Mutations in a nanobody modelled against a DinB family protein

The starting design was a nanobody (VHH) of 125 residues, modelled against a DinB family protein from a candidate division NC10 bacterium. All structures were computed, and each outcome reflects a prediction about the interface rather than a measurement of affinity.

Target sequence: MTDPARIQRDMKGTASYLGQVRRQGALRVQAATPALLKRAIAGLGRAALTRRPALGKWSLQEIVCHLADVEVVTGWRYRMILAQSGSPLTAFDQDRWASETNYRRQDPKVALETFAALRRRHLALIRQTPRTAWSRFGIHQERGRVTFRDLVEWEAAHDLNHLAQVTRLRRLLASSRRTRKR

Starting design: QVQLVESGGGSVQAGGSLRLSCAASGSTSSIFALGWFRQAPGKEREGVAALFKKTGYTYYADSVKGRFTVSLDNAKNTVYLQMNSLKPEDTALYYCAADLIGPSGRISIQNYQYWGQGTQVTVSA

Computed backbone of the complex, before any changes:
Amino acid sequence: MTDPARIQRDMKGTASYLGQVRRQGALRVQAATPALLKRAIAGLGRAALTRRPALGKWSLQEIVCHLADVEVVTGWRYRMILAQSGSPLTAFDQDRWASETNYRRQDPKVALETFAALRRRHLALIRQTPRTAWSRFGIHQERGRVTFRDLVEWEAAHDLNHLAQVTRLRRLLASSRRTRKR
Amino acid sequence: QVQLVESGGGSVQAGGSLRLSCAASGSTSSIFALGWFRQAPGKEREGVAALFKKTGYTYYADSVKGRFTVSLDNAKNTVYLQMNSLKPEDTALYYCAADLIGPSGRISIQNYQYWGQGTQVTVSA
């Protein structure tokens, strides 16, 4: 089982998230993320979970909801690539998804459970995928050709980016609590 | 790591033009997309335009479509924003940003990891 604390320590020393993924292993990074998110939101009340660090930036709750929805999209893309190499991979508007489905009012525990369950299934899918299938691809309007390997690695890099965002938010929340009490 | 330095901001009368530049340095081969964002006082930072390096695909916010053009000089690792037919509503601090991660949303503040310091554009009536 991947050590979540080691994943977080390694993030600090790397020039790029994709570089980190290649050193640590995409599956190790992906497997660690649910536990790290669970720790990040544990024990926090609604005010802390919904606090945005700045105008237009997401709260912890919104980040968890986003990760759950991205996991849905990525799971669909894994299946399209494996079943129909060359398939189009539709882009989506993540900000409109966050606003139109009202992430600010959703339940972050349900979102985290959704993310963790899907991630577990996707890790099993990735592990059983034969090496010859890793070069199968989809076509993304913005990204061009996206192989199965690309998607696995990029999903892990996406995890690292949002985990860094989560870490910054946790520091902000800790600092604000001290200031309020004083 | 990627550093981004904007230039080209200034004051102009409505109807005028400006060209913003953003020079990228560092791990530039890892950049998937370069975007322009803007923020007026008291408002959320909003996406203006983006260019995806591999495909050349461009995206524009509805409010600037037909007036602004984003382009890239690969040799100089510099992205440009040509702003024509400027309106007072275009007044804002303009930021260049880079996405190094991959296939998530088109132009979302949440997906851009590296940011410049911003350059001010002021359009007088």

Residues were numbered sequentially along each chain, not by an antibody scheme. The nanobody sat on the target mainly through CDR3. Its Ile101 lay against target Tyr17, Ala157, His158 and Asn161, while its Ser108 and Asn111 hydrogen-bonded to target Gln94. In CDR2, Phe52, Thr55 and Tyr57 gathered around target Glu142. Phe32 in CDR1 touched target Arg143 and Trp154, and framework Glu44 met target Leu55. Each trial mutated the parent sequence, meaning the best design up to that point, and was compared with it.

Trial 1. P103Y was predicted to improve binding. This CDR3 proline had rested against target Arg143 and Trp154. Tyrosine reached further, packing against target Val70, Trp154, Glu155 and His158 and hydrogen-bonding to Thr74 and Glu155, although binder Phe32 lost contact with Trp154. A large ring with a polar tip probably suited this helical site, which offered both nonpolar surface and hydrogen-bond partners. P103Y was carried forward.

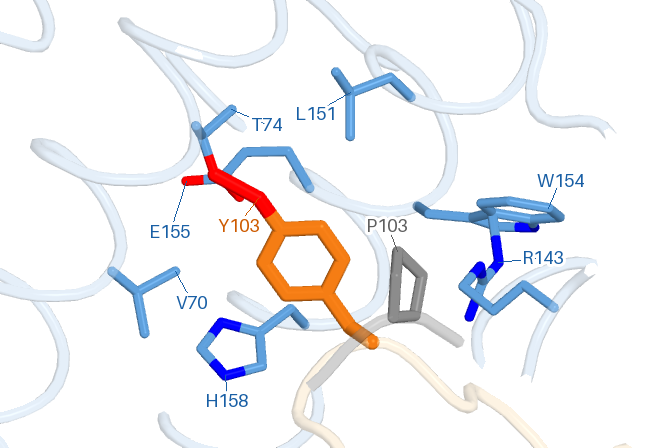
P103Y near target Val70, Thr74, Trp154, Glu155 and His158, with the old side chain in gray, the new one in orange and target residues in blue. Dashes in these pictures mark polar contacts in a single prediction; only those that persist from model to model count as bonds in the text.

Trial 2. N111V gave a predicted loss. The asparagine had hydrogen-bonded to target Gln94, which valine only grazed. Valine has no polar side-chain atoms, so the missing hydrogen bond was the likely cost, and Asn111 was retained.

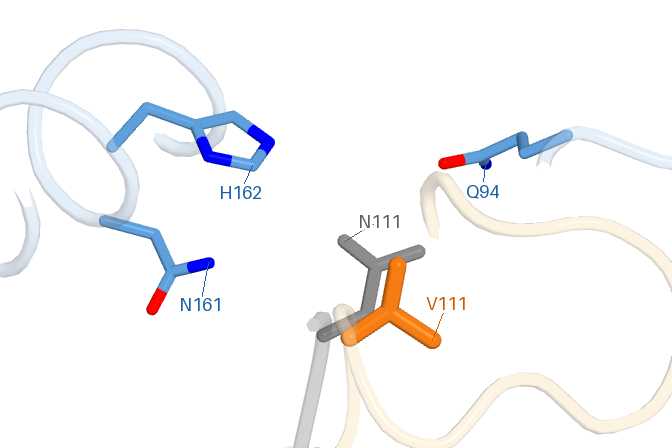
N111V beside target Gln94, Asn161 and His162.

Trial 3. D99Q+I109V+Q110E was expected to reduce affinity greatly. Binder position 99 made no consistent target contact with either side chain, and shortening Ile109 to valine removed its packing against target Lys57. Gln110 had lain against target Trp58 and hydrogen-bonded to Gln165 and the backbones of Gly56 and Trp58; Glu110 exchanged all this for a salt bridge with Lys57. Binder Ser104 and Gly105 picked up target Phe92, while binder Ile101 left Asn161, suggesting that CDR3 had shifted. No single mutation could be held responsible, and the set was discarded.

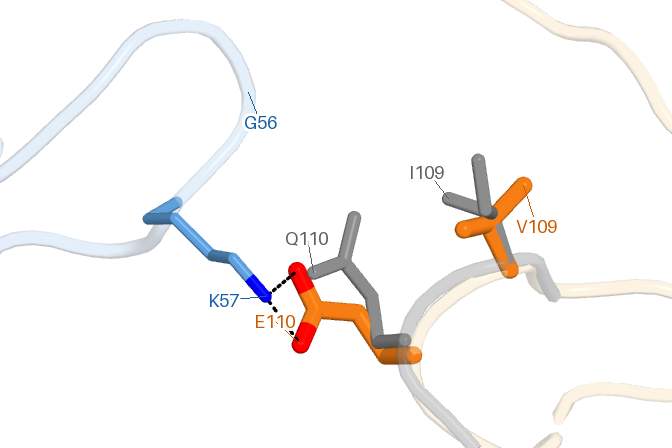
Q110E and I109V near target Gly56 and Lys57, with the old binder laid onto the new pose.

Trial 4. S108D produced a large predicted loss. The serine had packed against target Gln94 and hydrogen-bonded to both Gln94 and Asp95. The variant could not be placed reliably, so its contacts were unknown. Plausibly, a carboxylate was repelled by target Asp95 and nearby Asp93 where a small neutral hydroxyl had fitted. Ser108 stayed.

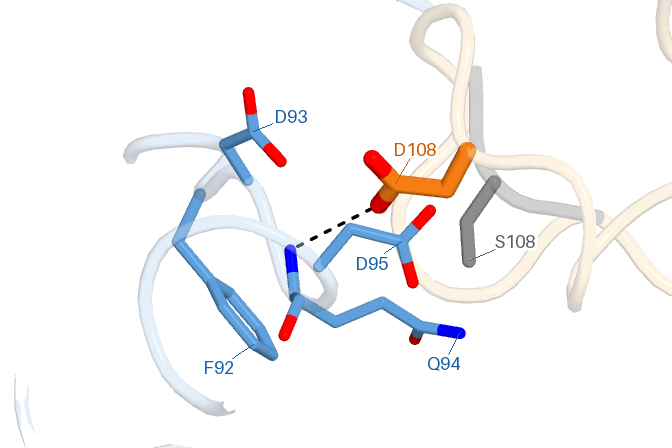
S108D beside target Phe92, Asp93, Gln94 and Asp95.

Trial 5. With R106Y, the nanobody was predicted to bind more weakly. In the model of this parent sequence, Arg106 lay against target Asp93. Tyrosine spread over target Ala91, Phe92 and Asp93, but the wider contact brought no net benefit. The arginine's positive charge may have mattered more, given that it sat near acidic Asp93 and had paired with target Glu142 in the starting design. The mutation was rejected.

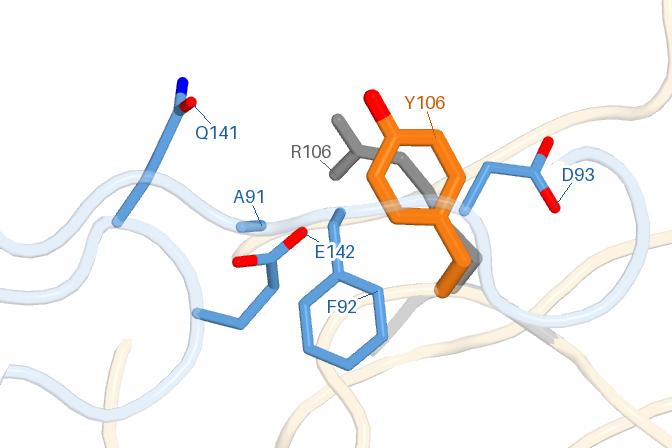
R106Y among target Ala91, Phe92, Asp93, Gln141 and Glu142.

Trial 6. Q113D was predicted to impair binding. Gln113, late in CDR3, had packed against target Tyr17 and hydrogen-bonded to Asn161. Aspartate made only marginal contact with target Lys57, Asn161 and Arg168, and binder Ile109 traded its packing on Lys57 for a backbone hydrogen bond. The shorter, charged side chain appeared to be a poor substitute for a neutral amide beside the aromatic ring, and it was not adopted.

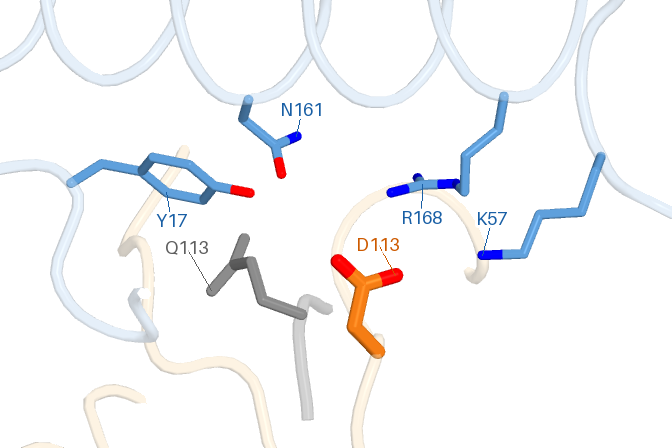
Q113D with target Tyr17, Lys57, Asn161 and Arg168.

Trial 7. I109S+Q110E+Q113D was expected to reduce affinity sharply. The mutations replaced the side chains that had contacted target Lys57, the Trp58 and Gln165 region, and Tyr17 and Asn161, respectively. No dependable pose emerged to show what took their place. Q113D alone had already been unfavorable, but the shares of this larger loss could not be separated. The parent sequence was unchanged.

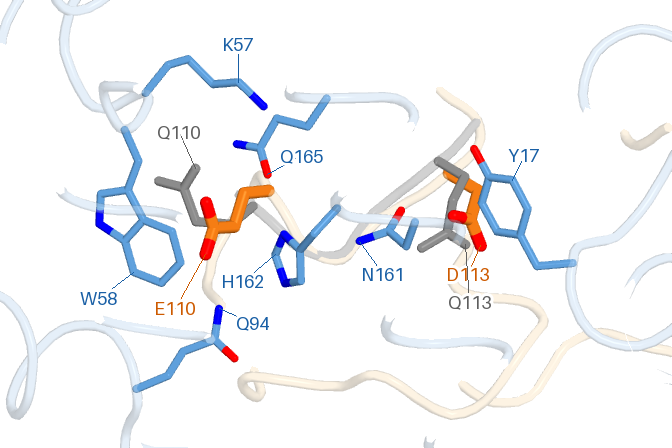
Q110E and Q113D near target Tyr17, Lys57, Trp58, Asn161 and Gln165, with the variant laid onto the earlier design's pose.

Trial 8. Q110L led to a large predicted loss. The variant's position on the target was uncertain, so any explanation rested on the old contacts. Leucine might have preserved packing against target Trp58, but its side chain could not reproduce the glutamine's hydrogen bonds to Gln165 and the Gly56 and Trp58 backbone. The site seemed to need a polar end group, and leucine was rejected.

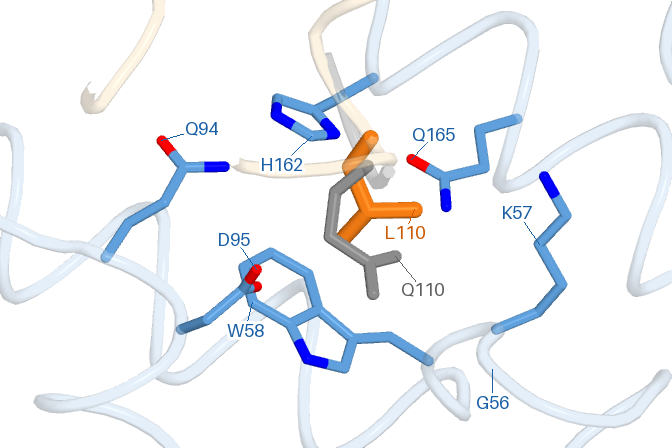
Q110L near target Gly56, Lys57, Trp58 and Gln165.

Trial 9. L100G was expected to enhance affinity. Leu100, near the start of CDR3, had only brushed target Ala15, and glycine was similarly peripheral to target Tyr17 and Leu18. Binder Phe32 moved from target Arg143 back to Trp154, and binder Tyr57 lost a hydrogen bond to Gln141. These contacts did not clearly explain the result, although removing a little-used side chain may have let the loop settle more easily. L100G joined P103Y in the parent sequence.

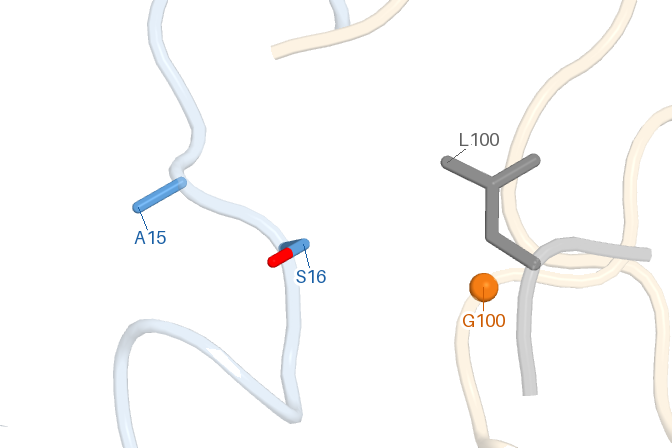
L100G beside target Ala15 and Ser16.

Trial 10. N111E left predicted binding essentially unchanged. Glutamate kept the hydrogen bond to target Gln94, packed against that residue, and formed further hydrogen bonds to His66, His158, Asn161 and His162. Binder Tyr103 also gained contact with target Arg143, and binder Gln113 bonded to the backbones of Ala15 and Tyr17. The cost of burying a charge may have offset the richer network. The mutation was not carried forward from this trial.

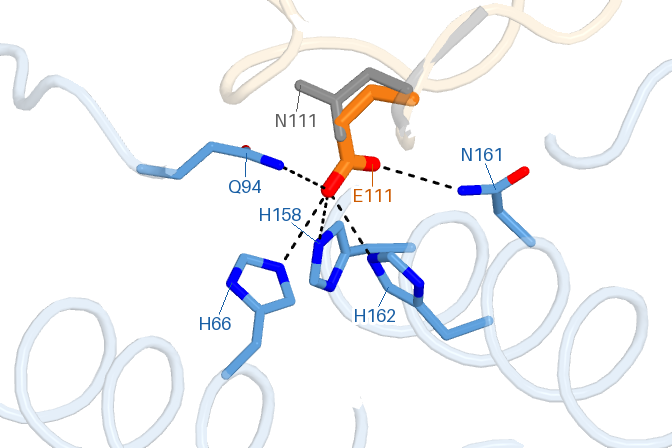
N111E among target His66, Gln94, His158, Asn161 and His162.

Trial 11. The I107L+Q110E+N111E variant was predicted to bind more tightly. Ile107 had made no persistent contact, and leucine only skimmed target Asp95. Glu110 lost the hydrogen bond to the target Gly56 backbone but added a salt bridge with Lys57, while keeping the contacts with Trp58, Asn161 and Gln165. Glu111 hydrogen-bonded to target His66, Gln94, His158 and His162, and binder Arg106 gained packing against Glu142.

In contrast to trial 3, Glu110 here gained the salt bridge while preserving most of the glutamine's interactions, which may have helped. However, neither Q110E nor I107L was tested alone, and N111E alone had been neutral, so the predicted gain belonged to the combination. All three entered the parent sequence.

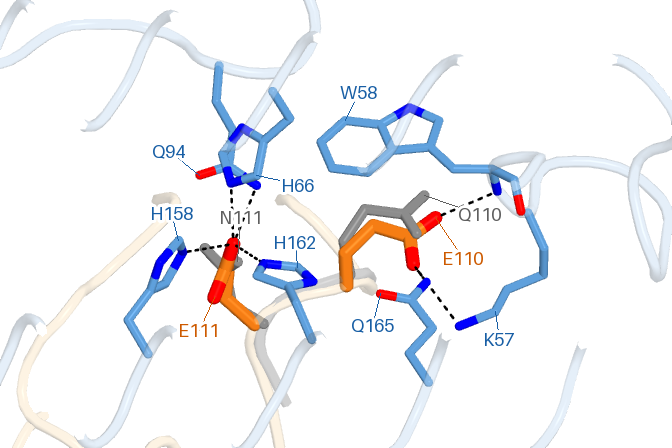
Q110E and N111E with target Lys57, Trp58, His66, Gln94, His158, His162 and Gln165.

Trial 12. R106P was predicted to impair binding severely. In this parent sequence, Arg106 packed against target Glu142 and formed a salt bridge with it. The proline variant yielded no trustworthy pose. Proline removed the charge and would also have constrained the CDR3 backbone, and either effect could have contributed. Arg106 was kept.

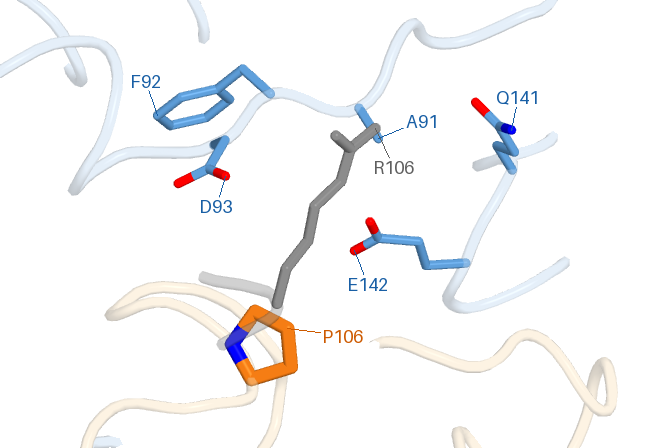
R106P near target Asp93, Gln141 and Glu142.

Trial 13. R106A resulted in a large predicted loss. Alanine scarcely reached target Glu142, and the salt bridge disappeared. Binder Tyr59 gained packing and a hydrogen bond there, but binder Thr55 lost its packing on Glu142 and binder Lys54 lost its bond to the target Arg145 backbone. Together with the tyrosine and proline results, this suggested that the position needed a long, positive side chain. The parent sequence stood.

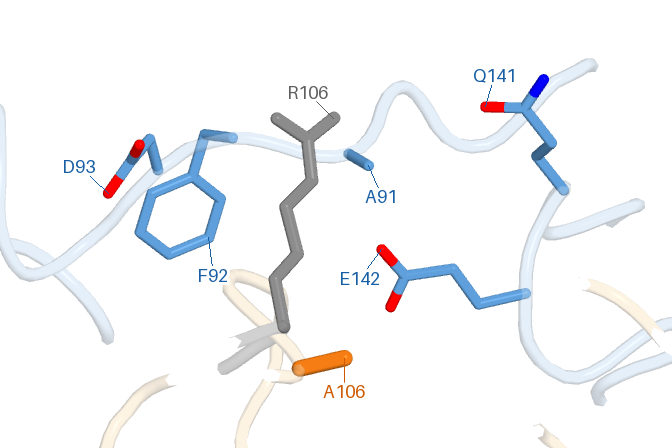
R106A near target Asp93, Gln141 and Glu142.

Trial 14. Y103N was expected to reduce affinity. Asparagine packed against and hydrogen-bonded to target His158, but gave up the tyrosine's packing on Val70 and Trp154 and its bonds to Thr74 and Glu155. New contacts between binder Tyr59 and target Glu142 did not compensate. Like the original proline, asparagine was probably too short to fill the site, and Tyr103 remained.

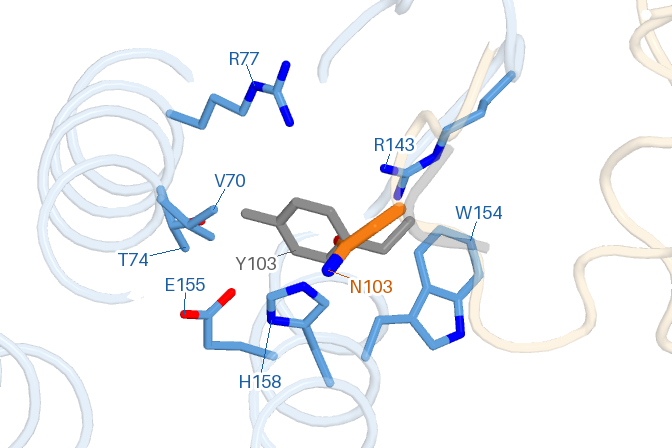
Y103N with target Val70, Thr74, Trp154, Glu155 and His158.

Trial 15. E110D brought a predicted loss. Aspartate kept the salt bridge with target Lys57 and the interactions with Trp58, Asn161 and Gln165. It even added packing against Gln165, and binder Tyr59 again engaged target Glu142. The contacts therefore did not account for the outcome, though a shorter side chain may have reached the same partners with poorer geometry. Glu110 was retained.

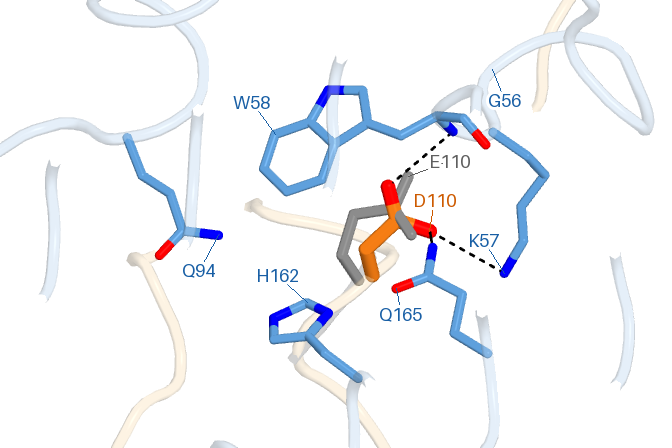
E110D near target Lys57, Trp58 and Gln165.

Trial 16. Q113D, applied to the current parent sequence, was predicted to impair binding markedly. Glutamine and aspartate both packed against target Tyr17, so the contacts offered no explanation. An added negative charge close to binder Glu110 and Glu111 may have been why the penalty exceeded that in trial 6. The mutation was again rejected.

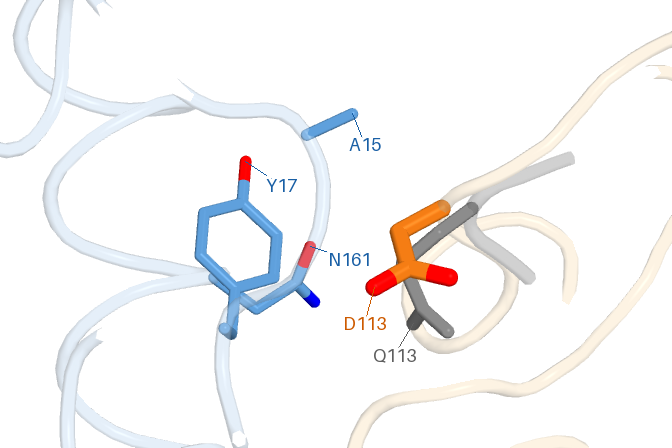
Q113D beside target Ala15, Tyr17 and Asn161.

The best design overall came from trial 11 and carried L100G+P103Y+I107L+Q110E+N111E. Its interface was modelled with confidence, and it was predicted to bind much more tightly than the starting design.

Final design: QVQLVESGGGSVQAGGSLRLSCAASGSTSSIFALGWFRQAPGKEREGVAALFKKTGYTYYADSVKGRFTVSLDNAKNTVYLQMNSLKPEDTALYYCAADGIGYSGRLSIEEYQYWGQGTQVTVSA

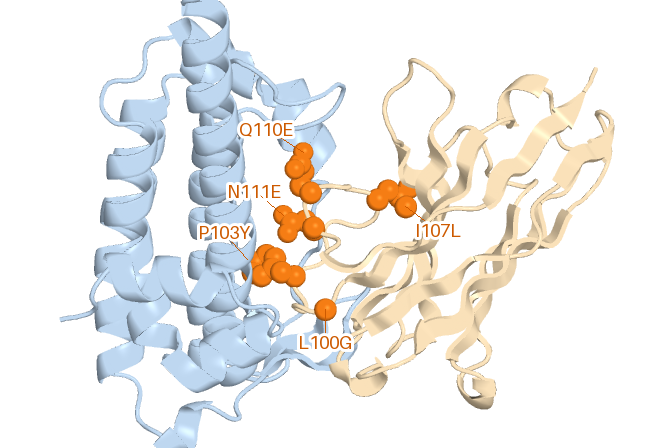
The whole final complex, with the target in pale blue, the binder in pale orange and the side chains that differ from the start as orange spheres.

The predictions favored a CDR3 that matched the target's chemistry site by site. At binder position 103, they favored a large aromatic side chain with a polar tip, spanning target Val70, Trp154 and His158 and bonding to Thr74 and Glu155. Position 106 did best with arginine facing target Glu142, position 108 with neutral serine at Gln94 and Asp95, and position 113 with glutamine beside Tyr17. Positions 110 and 111 suited polar side chains: glutamates there engaged target Lys57, Trp58 and Gln165 and the histidine cluster beside Gln94, although their advantage appeared only in combination with Leu107. Glycine was preferred to leucine at the peripheral position 100. Binder Ile101 and the CDR2 contacts around target Glu142 also carried the interface but were never mutated.

The predictions disfavored aspartate at 108 or 113, aliphatic side chains at 110 or 111, shortening Tyr103 or Glu110, and removing the positive charge at 106. Additional contacts alone did not ensure a predicted gain.